The target is a bacterial ABM domain-containing protein.

Target sequence: MYLLQGKLLAKEGEREQLAAILLQAAALMEQAEGCRLYAVATQAADPYGVHITELWKDQSAHDASLNVAGVRELIMQAMPLLAEPPQKGQEYTVLGGLGI

Starting nanobody, numbered sequentially along its chain: QVQLQESGGGLVQAGGSLRLSCTTSGFKYKIYNLSWFRQAPGEEREFVGAIILEKGSLYYADSVKGRFTISRDNAKNTFYLQMNSLKTEDTAVYYCAADVDNDSDDSSEGFRFYWGQGTQVTVSS

Modelled complex:
Amino acid sequence: MYLLQGKLLAKEGEREQLAAILLQAAALMEQAEGCRLYAVATQAADPYGVHITELWKDQSAHDASLNVAGVRELIMQAMPLLAEPPQKGQEYTVLGGLGI
Amino acid sequence: QVQLQESGGGLVQAGGSLRLSCTTSGFKYKIYNLSWFRQAPGEEREFVGAIILEKGSLYYADSVKGRFTISRDNAKNTFYLQMNSLKTEDTAVYYCAADVDNDSDDSSEGFRFYWGQGTQVTVSS
């Protein structure tokens, strides 16, 4: 299994709009083969960061999800809201666990 | 691997126009979108605009809407930024960026870009 953790930084006042776009992307993951978890989260003490945690059956399934209809459009809608260009998320090999 | 080369930067008076070009190469992988970013001294790179190649959908930052236009010439593998009504605030290094399909060894989140070297645009008052 393939675990991915990323963070996007919003411009001042844009965190909620950015999170809403990412939640639309999460909804599209219902169409993605092999998605086990797609969580969008914020921290109360950080008005800028939006965190995404993803769990996939394998890396191929994750890479294929970028081609789900609407996903790349949502990515481009998010771009004007970012304080800095997006960075590559942290990738993990899952060794096991509960709920997976 | 995709290679990106910007050109067309220079010095221009406020109110003037300039057209930037970005030539892409790296025929092994599909390019999904092409973007322009800019960076003023001491600041982070800022999104300017993008095109999603499959649909031709265009996106622009609010600060450039109505003044800048993105286009492309598929026959030349060239991506353009037409900049009109330039302001001194548009002074920056302009970068072309691409979202491409990588092999399995170099997986990316949907927000990772391949970058060009940049071209300087200077708008004088």

Every structure and every shift in binding described here is a computed prediction, and none has been confirmed by measurement.

## Y59R and E109N

With Y59R and E109N, the binder's predicted hold on the target is about unchanged. In CDR2, Arg59 lies against the target's Met76 and Gln77, as tyrosine did. In CDR3, Asn109 trades glutamate's faint contact with target Lys88 and Gly89 for hydrogen bonds to Tyr2 and Glu91. Meanwhile, binder Ile52 loses target Glu73. The starting design remains the parent, the best design so far and the base for the next variant.

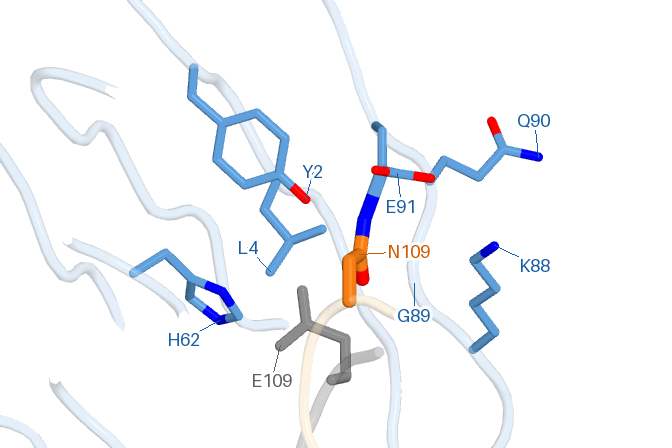
E109N near target Tyr2, Lys88 and Glu91, with the old side chain gray, the new one orange and target residues blue. Only one of the repeated predictions is pictured each time, with dashes for its possible hydrogen bonds; some don't hold up in repeat predictions, and the text doesn't count them.

## I52K and D106W

For the I52K and D106W variant, predicted binding deteriorates sharply. In the parent, CDR2's Ile52 rests on target Glu73 and Met76, while CDR3's Asp106 has no stable partner. The variant cannot be placed reliably on the target, so contacts cannot show which change does the damage. Both are dropped.

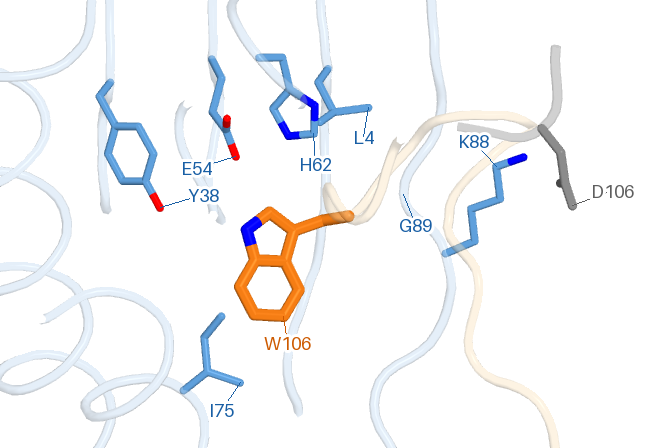
D106W laid onto the parent's pose, near target Tyr38, His62 and Lys88.

## F111W

Given F111W, the variant is expected to roughly equal the parent in binding. The larger CDR3 ring leaves target Ile75 and Met79 for Leu66 and Pro86. One set of hydrophobic contacts seems to make up for another, and Phe111 stays.

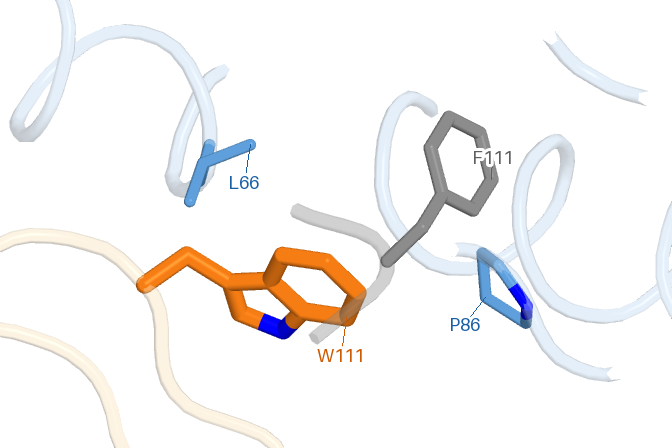
F111W beside target Leu66 and Pro86, with the parent laid onto the new pose.

## D103L and E109Q

The computed verdict on D103L and E109Q is improved binding. Where Glu109 only brushed the target, Gln109 settles against its Lys88 and Glu91, and binder Ile52 also reaches target Arg72. Position 103 has no lasting contact before or after. Removing two negative charges from CDR3 may suit the target's nearby acidic residues, though neither change can take sole credit. Both carry forward.

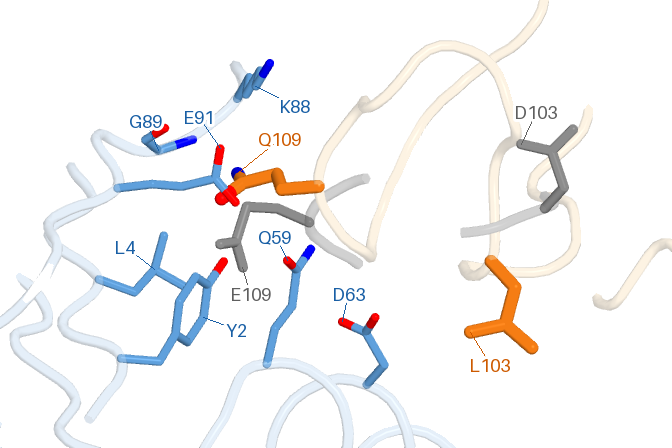
E109Q and D103L in the new pose, near target Asp63, Lys88 and Glu91.

## V100I and N102D

V100I and N102D leave predicted binding about where it was. Neither new CDR3 residue holds a target contact, and the old Asn102 only grazed target Asp63. The backbone of binder Gly110 gains a hydrogen bond to that aspartate, perhaps offset by binder Ile52 letting go of target Arg72. The parent stands.

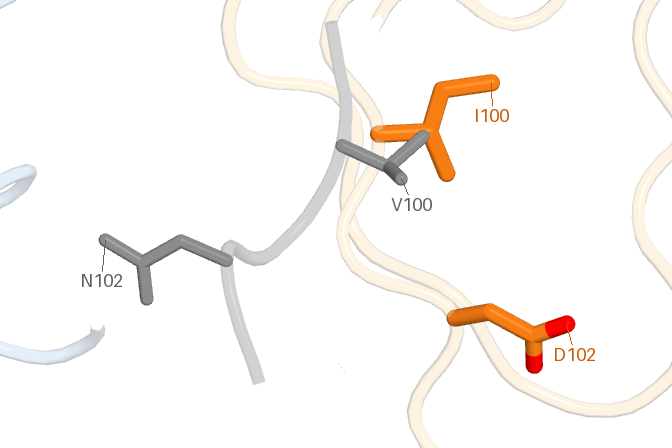
N102D and V100I, with no target residue close enough to draw.

## S108N

Should the binder carry S108N, its affinity is predicted to hold steady. Ser108 in CDR3 skims target Gln59 and Lys88, while Asn108 forms a backbone hydrogen bond with Gln59. Binder Leu103 also meets target Asp63. The added contacts bring no clear benefit, and serine stays.

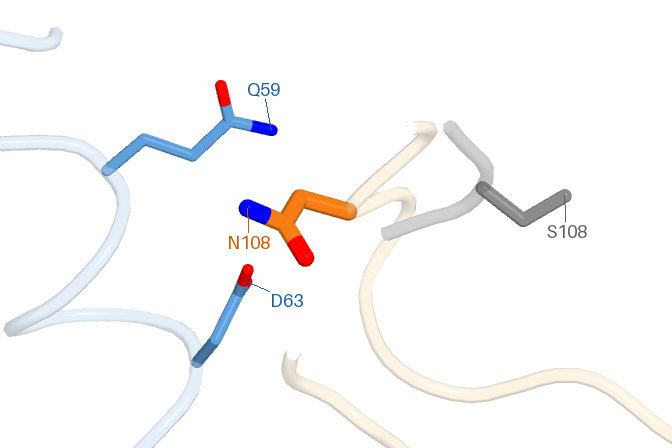
S108N in the new pose, beside target Gln59 and Asp63.

## Y32H

With Y32H, the binder's modelled hold on the target tightens. Both rings at this CDR1 position lean on target Arg72, so that contact does not explain the gain. Farther away, binder Phe111 picks up target Leu66, while binder Ile52 loses Arg72. The smaller ring may let the interface settle a little differently. His32 joins the parent.

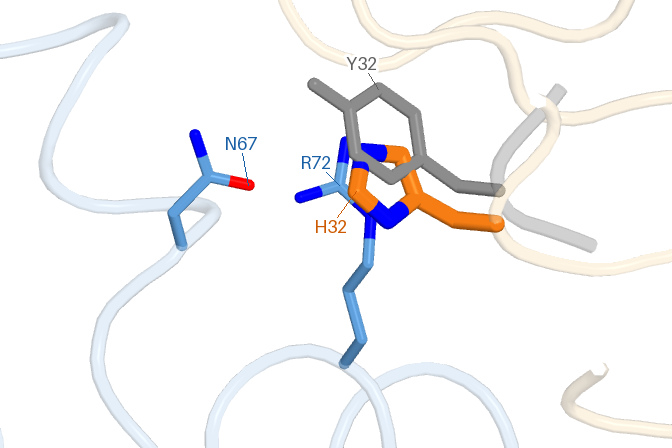
Y32H beside target Asn67 and Arg72.

## I52L, L53V and D101E

For the I52L, L53V and D101E variant, predicted binding improves. In CDR2, Leu52 keeps isoleucine's contacts with target Glu73 and Met76, and position 53 still has no regular partner. In CDR3, Glu101 grazes target Asn67 as aspartate did, and binder Phe111 loses a contact with target Pro86. A subtly better fit is possible, but the contacts offer no clear explanation. All three changes carry forward.

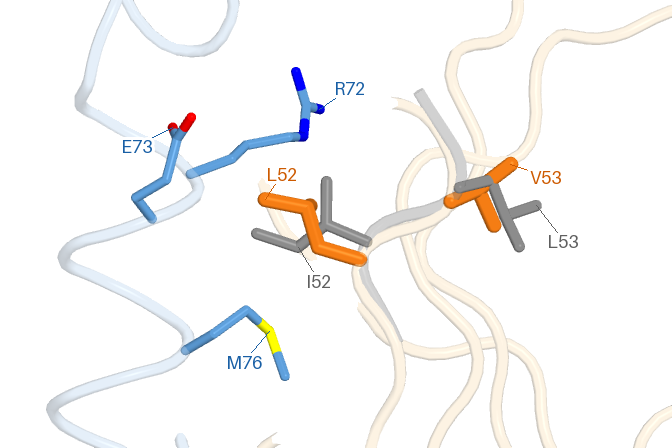
I52L and L53V, with target Arg72, Glu73 and Met76.

## Y29F and D106P

Given Y29F and D106P, the variant is expected to fall short of the parent in binding. Neither ring at CDR1 position 29 engages the target, and Pro106 makes only glancing contact with target Glu91. Binder Phe111 exchanges target Leu66 for Pro86. Proline restricts the backbone and could reshape CDR3, although this pair does not isolate it. Neither change is kept.

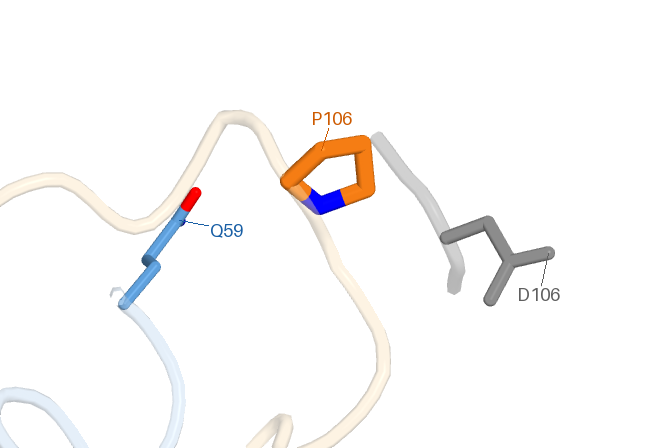
D106P in the new pose, near target Gln59.

## L52D, S108L and F111L

The computed verdict on L52D, S108L and F111L is greatly reduced binding. Asp52 gives up leucine's packing and puts a negative charge near target Glu73, a likely source of repulsion. The binder shifts, with Leu108 now against target Leu8, Leu22 and Ile75. Leu111 keeps target Met79 and gains Pro86, but loses Leu66 and Ile75. The new hydrophobic contacts do not rescue the variant, which is discarded.

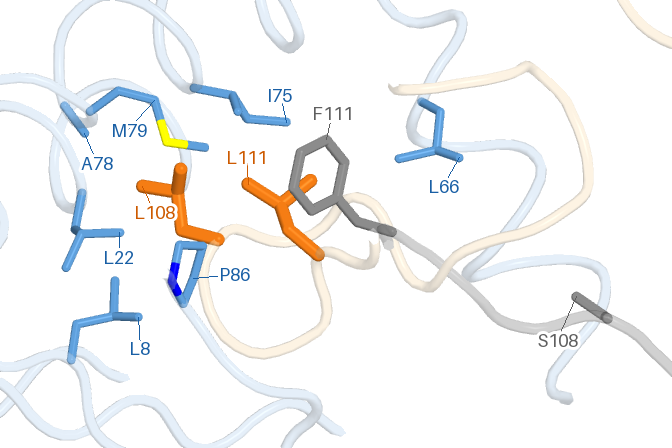
F111L and S108L among target Leu8, Leu22, Ile75, Met79 and Pro86.

## S107E

After S107E, predicted binding stays put. Neither serine nor glutamate at this CDR3 position makes a lasting target contact, which probably explains why the extra charge is tolerated. The parent is unchanged.

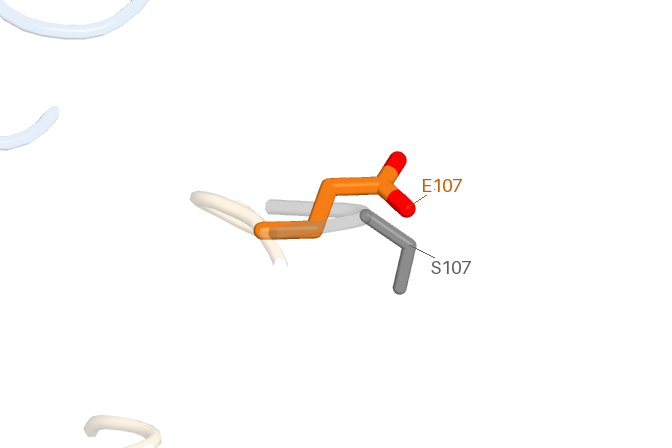
S107E, with no target residue near enough to show.

## H32A, Q109I and F111M

Should the binder carry H32A, Q109I and F111M, its affinity is expected to fall. Ala32 still touches target Arg72, but the binder changes position. Ile109 replaces a backbone hydrogen bond to target Lys88 with packing against Leu8, Ile75 and Pro86. Met111 keeps target Ile75 and adds Met76, losing Leu66 and Met79. The loss of either ring, or the newly hydrophobic residue 109, could be responsible. None is kept.

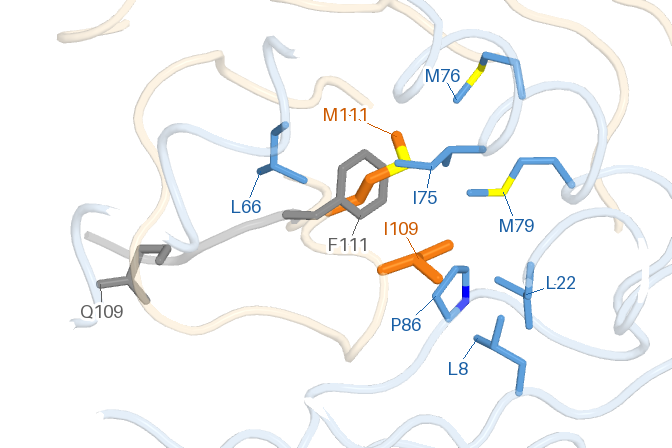
F111M and Q109I among target Leu8, Ile75, Met76 and Pro86.

## L52W and F111R

For the L52W and F111R variant, binding is predicted to deteriorate severely. No dependable bound structure emerges, so any explanation rests on the parent. Tryptophan may be too bulky where Leu52 meets target Glu73 and Met76, and Arg111 would bring a charge to the target's oily Leu66, Ile75 and Met79. Both changes are dropped.

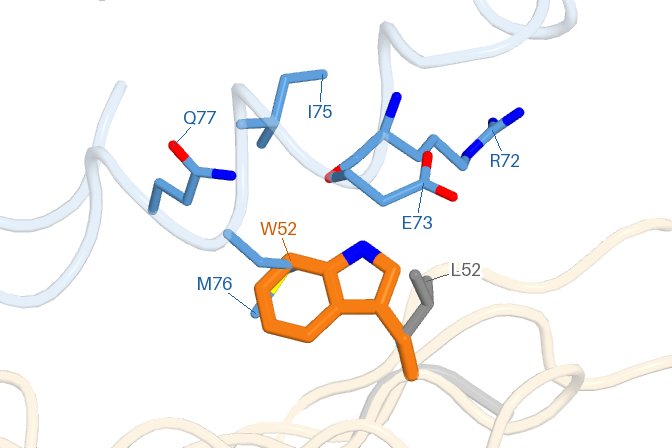
L52W laid onto the parent's pose, near target Arg72, Glu73 and Met76.

## Y29F and S57T

Given Y29F and S57T, binding is expected to roughly match the parent's. These conservative changes in CDR1 and CDR2 involve no stable target contact, and neither is kept. Since Y29F is tolerated here, D106P becomes the likelier cause of the earlier setback.

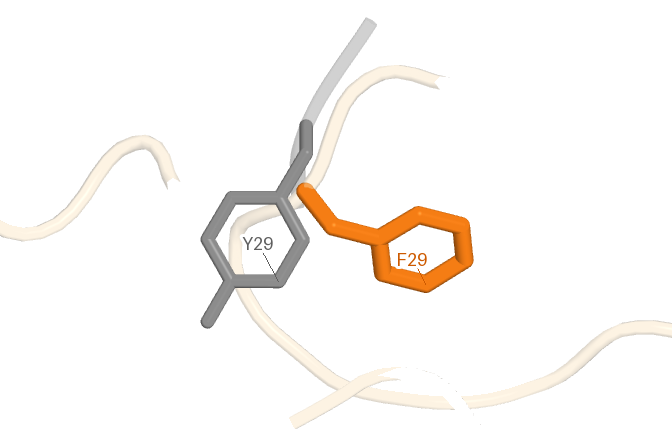
Y29F, with no target residue within drawing distance.

## E101N

The predicted verdict on E101N is reduced binding. Glu101 only brushes target Asn67, and Asn101 is similarly tentative with Asn67 and Arg72. Glutamate's charge may be useful near the target's positive Arg72, or the effect may be indirect, since binder Phe111 loses target Leu66. Glu101 stays.

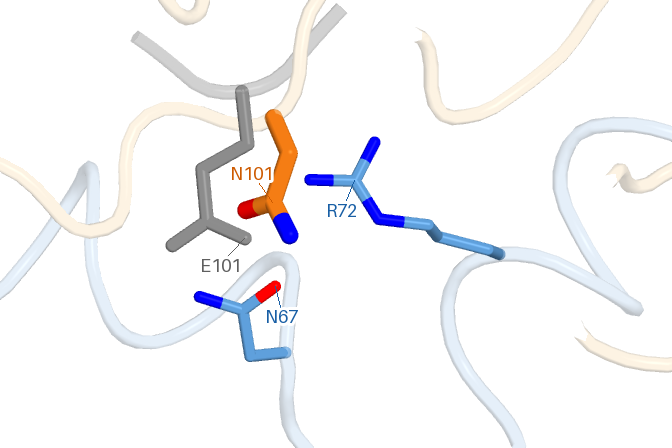
E101N near target Asn67 and Arg72.

## F113V

With F113V, predicted binding goes down. Phe113 in CDR3 spans target Met79 and Pro86, and valine appears too short to reach either. Binder Phe111 also loses target Ile75, suggesting that the two rings support each other. The parent keeps Phe113.

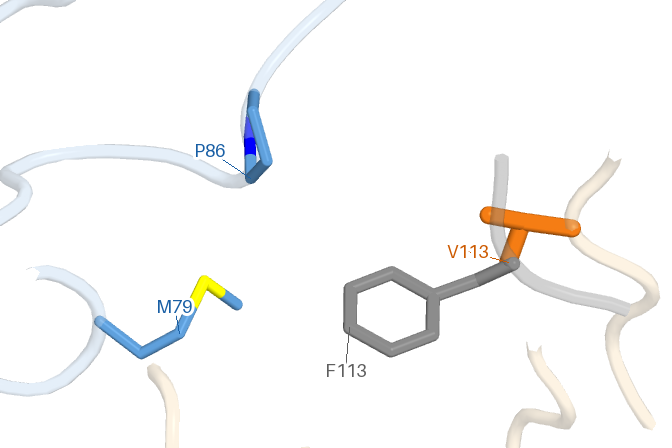
F113V beside target Met79 and Pro86.

## Y59V

Should the binder carry Y59V, its computed affinity holds about steady. Valine gives up tyrosine's contacts with target Met76 and Gln77 but finds Pro80. Unlike position 113, this site seems able to do without a ring. With no gain, Tyr59 stays.

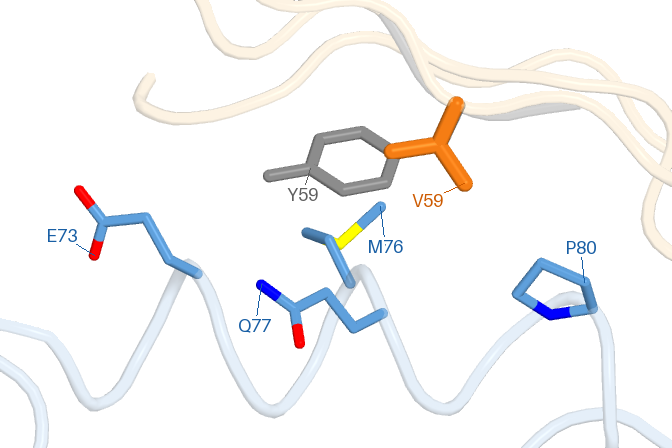
Y59V near target Met76, Gln77 and Pro80.

## Q109E

With Q109E, the binder's predicted hold is essentially unchanged. The restored glutamate lies against target Lys88 in place of the backbone hydrogen bond. This hints that D103L mattered more in the earlier pair, though the parent has changed since then. Gln109 remains.

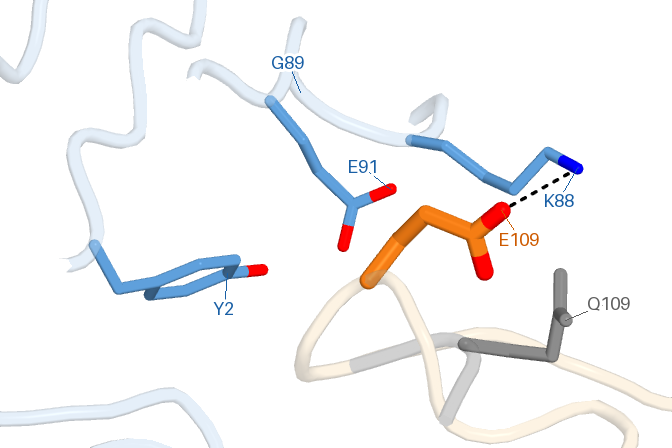
Q109E in the new pose, near target Lys88, Gly89 and Glu91.

## Y59N and G110R

For the Y59N and G110R variant, predicted binding deteriorates greatly. Asn59 keeps target Met76 but loses Gln77. Gly110 skimmed target Asp63 and Leu66, whereas Arg110 finds no stable partner. Binder Phe111 gains target Asp63 but loses Ile75, binder Asn33 leaves target Met76, and the salt bridge from binder Glu46 to target Lys11 breaks. Position 59 has tolerated other residues, so replacing the small, flexible glycine is the likelier cause. Neither change is kept.

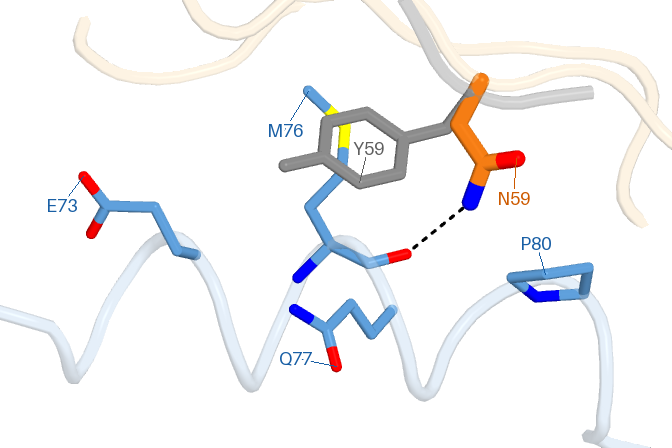
Y59N near target Glu73, Met76 and Gln77.

## The resulting design

The best design carries Y32H, I52L, L53V, D101E, D103L and E109Q. It is predicted to bind far better than the starting nanobody, with a confidently modelled interface.

Final sequence: QVQLQESGGGLVQAGGSLRLSCTTSGFKYKIHNLSWFRQAPGEEREFVGAILVEKGSLYYADSVKGRFTISRDNAKNTFYLQMNSLKTEDTAVYYCAADVENLSDDSSQGFRFYWGQGTQVTVSS

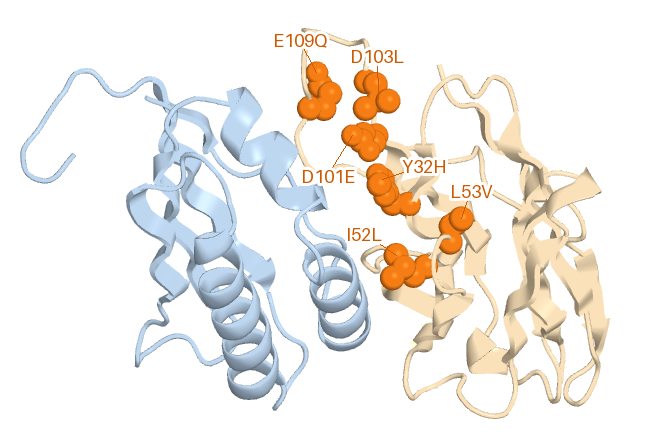
The final complex, with the target pale blue, the binder pale orange and the changed side chains as orange spheres.

## What this target wants

The predictions favor aromatic side chains over the target's hydrophobic patch, where binder Phe111 covers Leu66, Ile75 and Met79, and binder Phe113 covers Met79 and Pro86. Tryptophan is tolerated at 111. The framework, never varied here, extends this surface: Phe37, Arg45 and Trp115 meet target Pro85, and Phe47 meets target Met79 and Pro80.

Along the target's helix, the favored binder has a medium-sized hydrophobic residue at 52, against Glu73 and Met76, and histidine in preference to tyrosine at 32, against Arg72. Glutamate does better than asparagine at binder position 101. Salt bridges join binder Lys55, Asp99 and Glu46 to target Glu73, Arg72 and Lys11, respectively, though their importance is untested. Binder positions 59 and 107 allow some freedom, and 109 accepts several polar residues.

The predictions argue against shrinking binder Phe113 to valine. With less certainty, because these changes came in combinations, they also disfavor charge or great bulk at 52, nonaromatic residues at 111, proline at 106 and arginine at 110. Extra hydrogen bonds from CDR3 do not reliably improve predicted binding, so preserving the hydrophobic core comes first.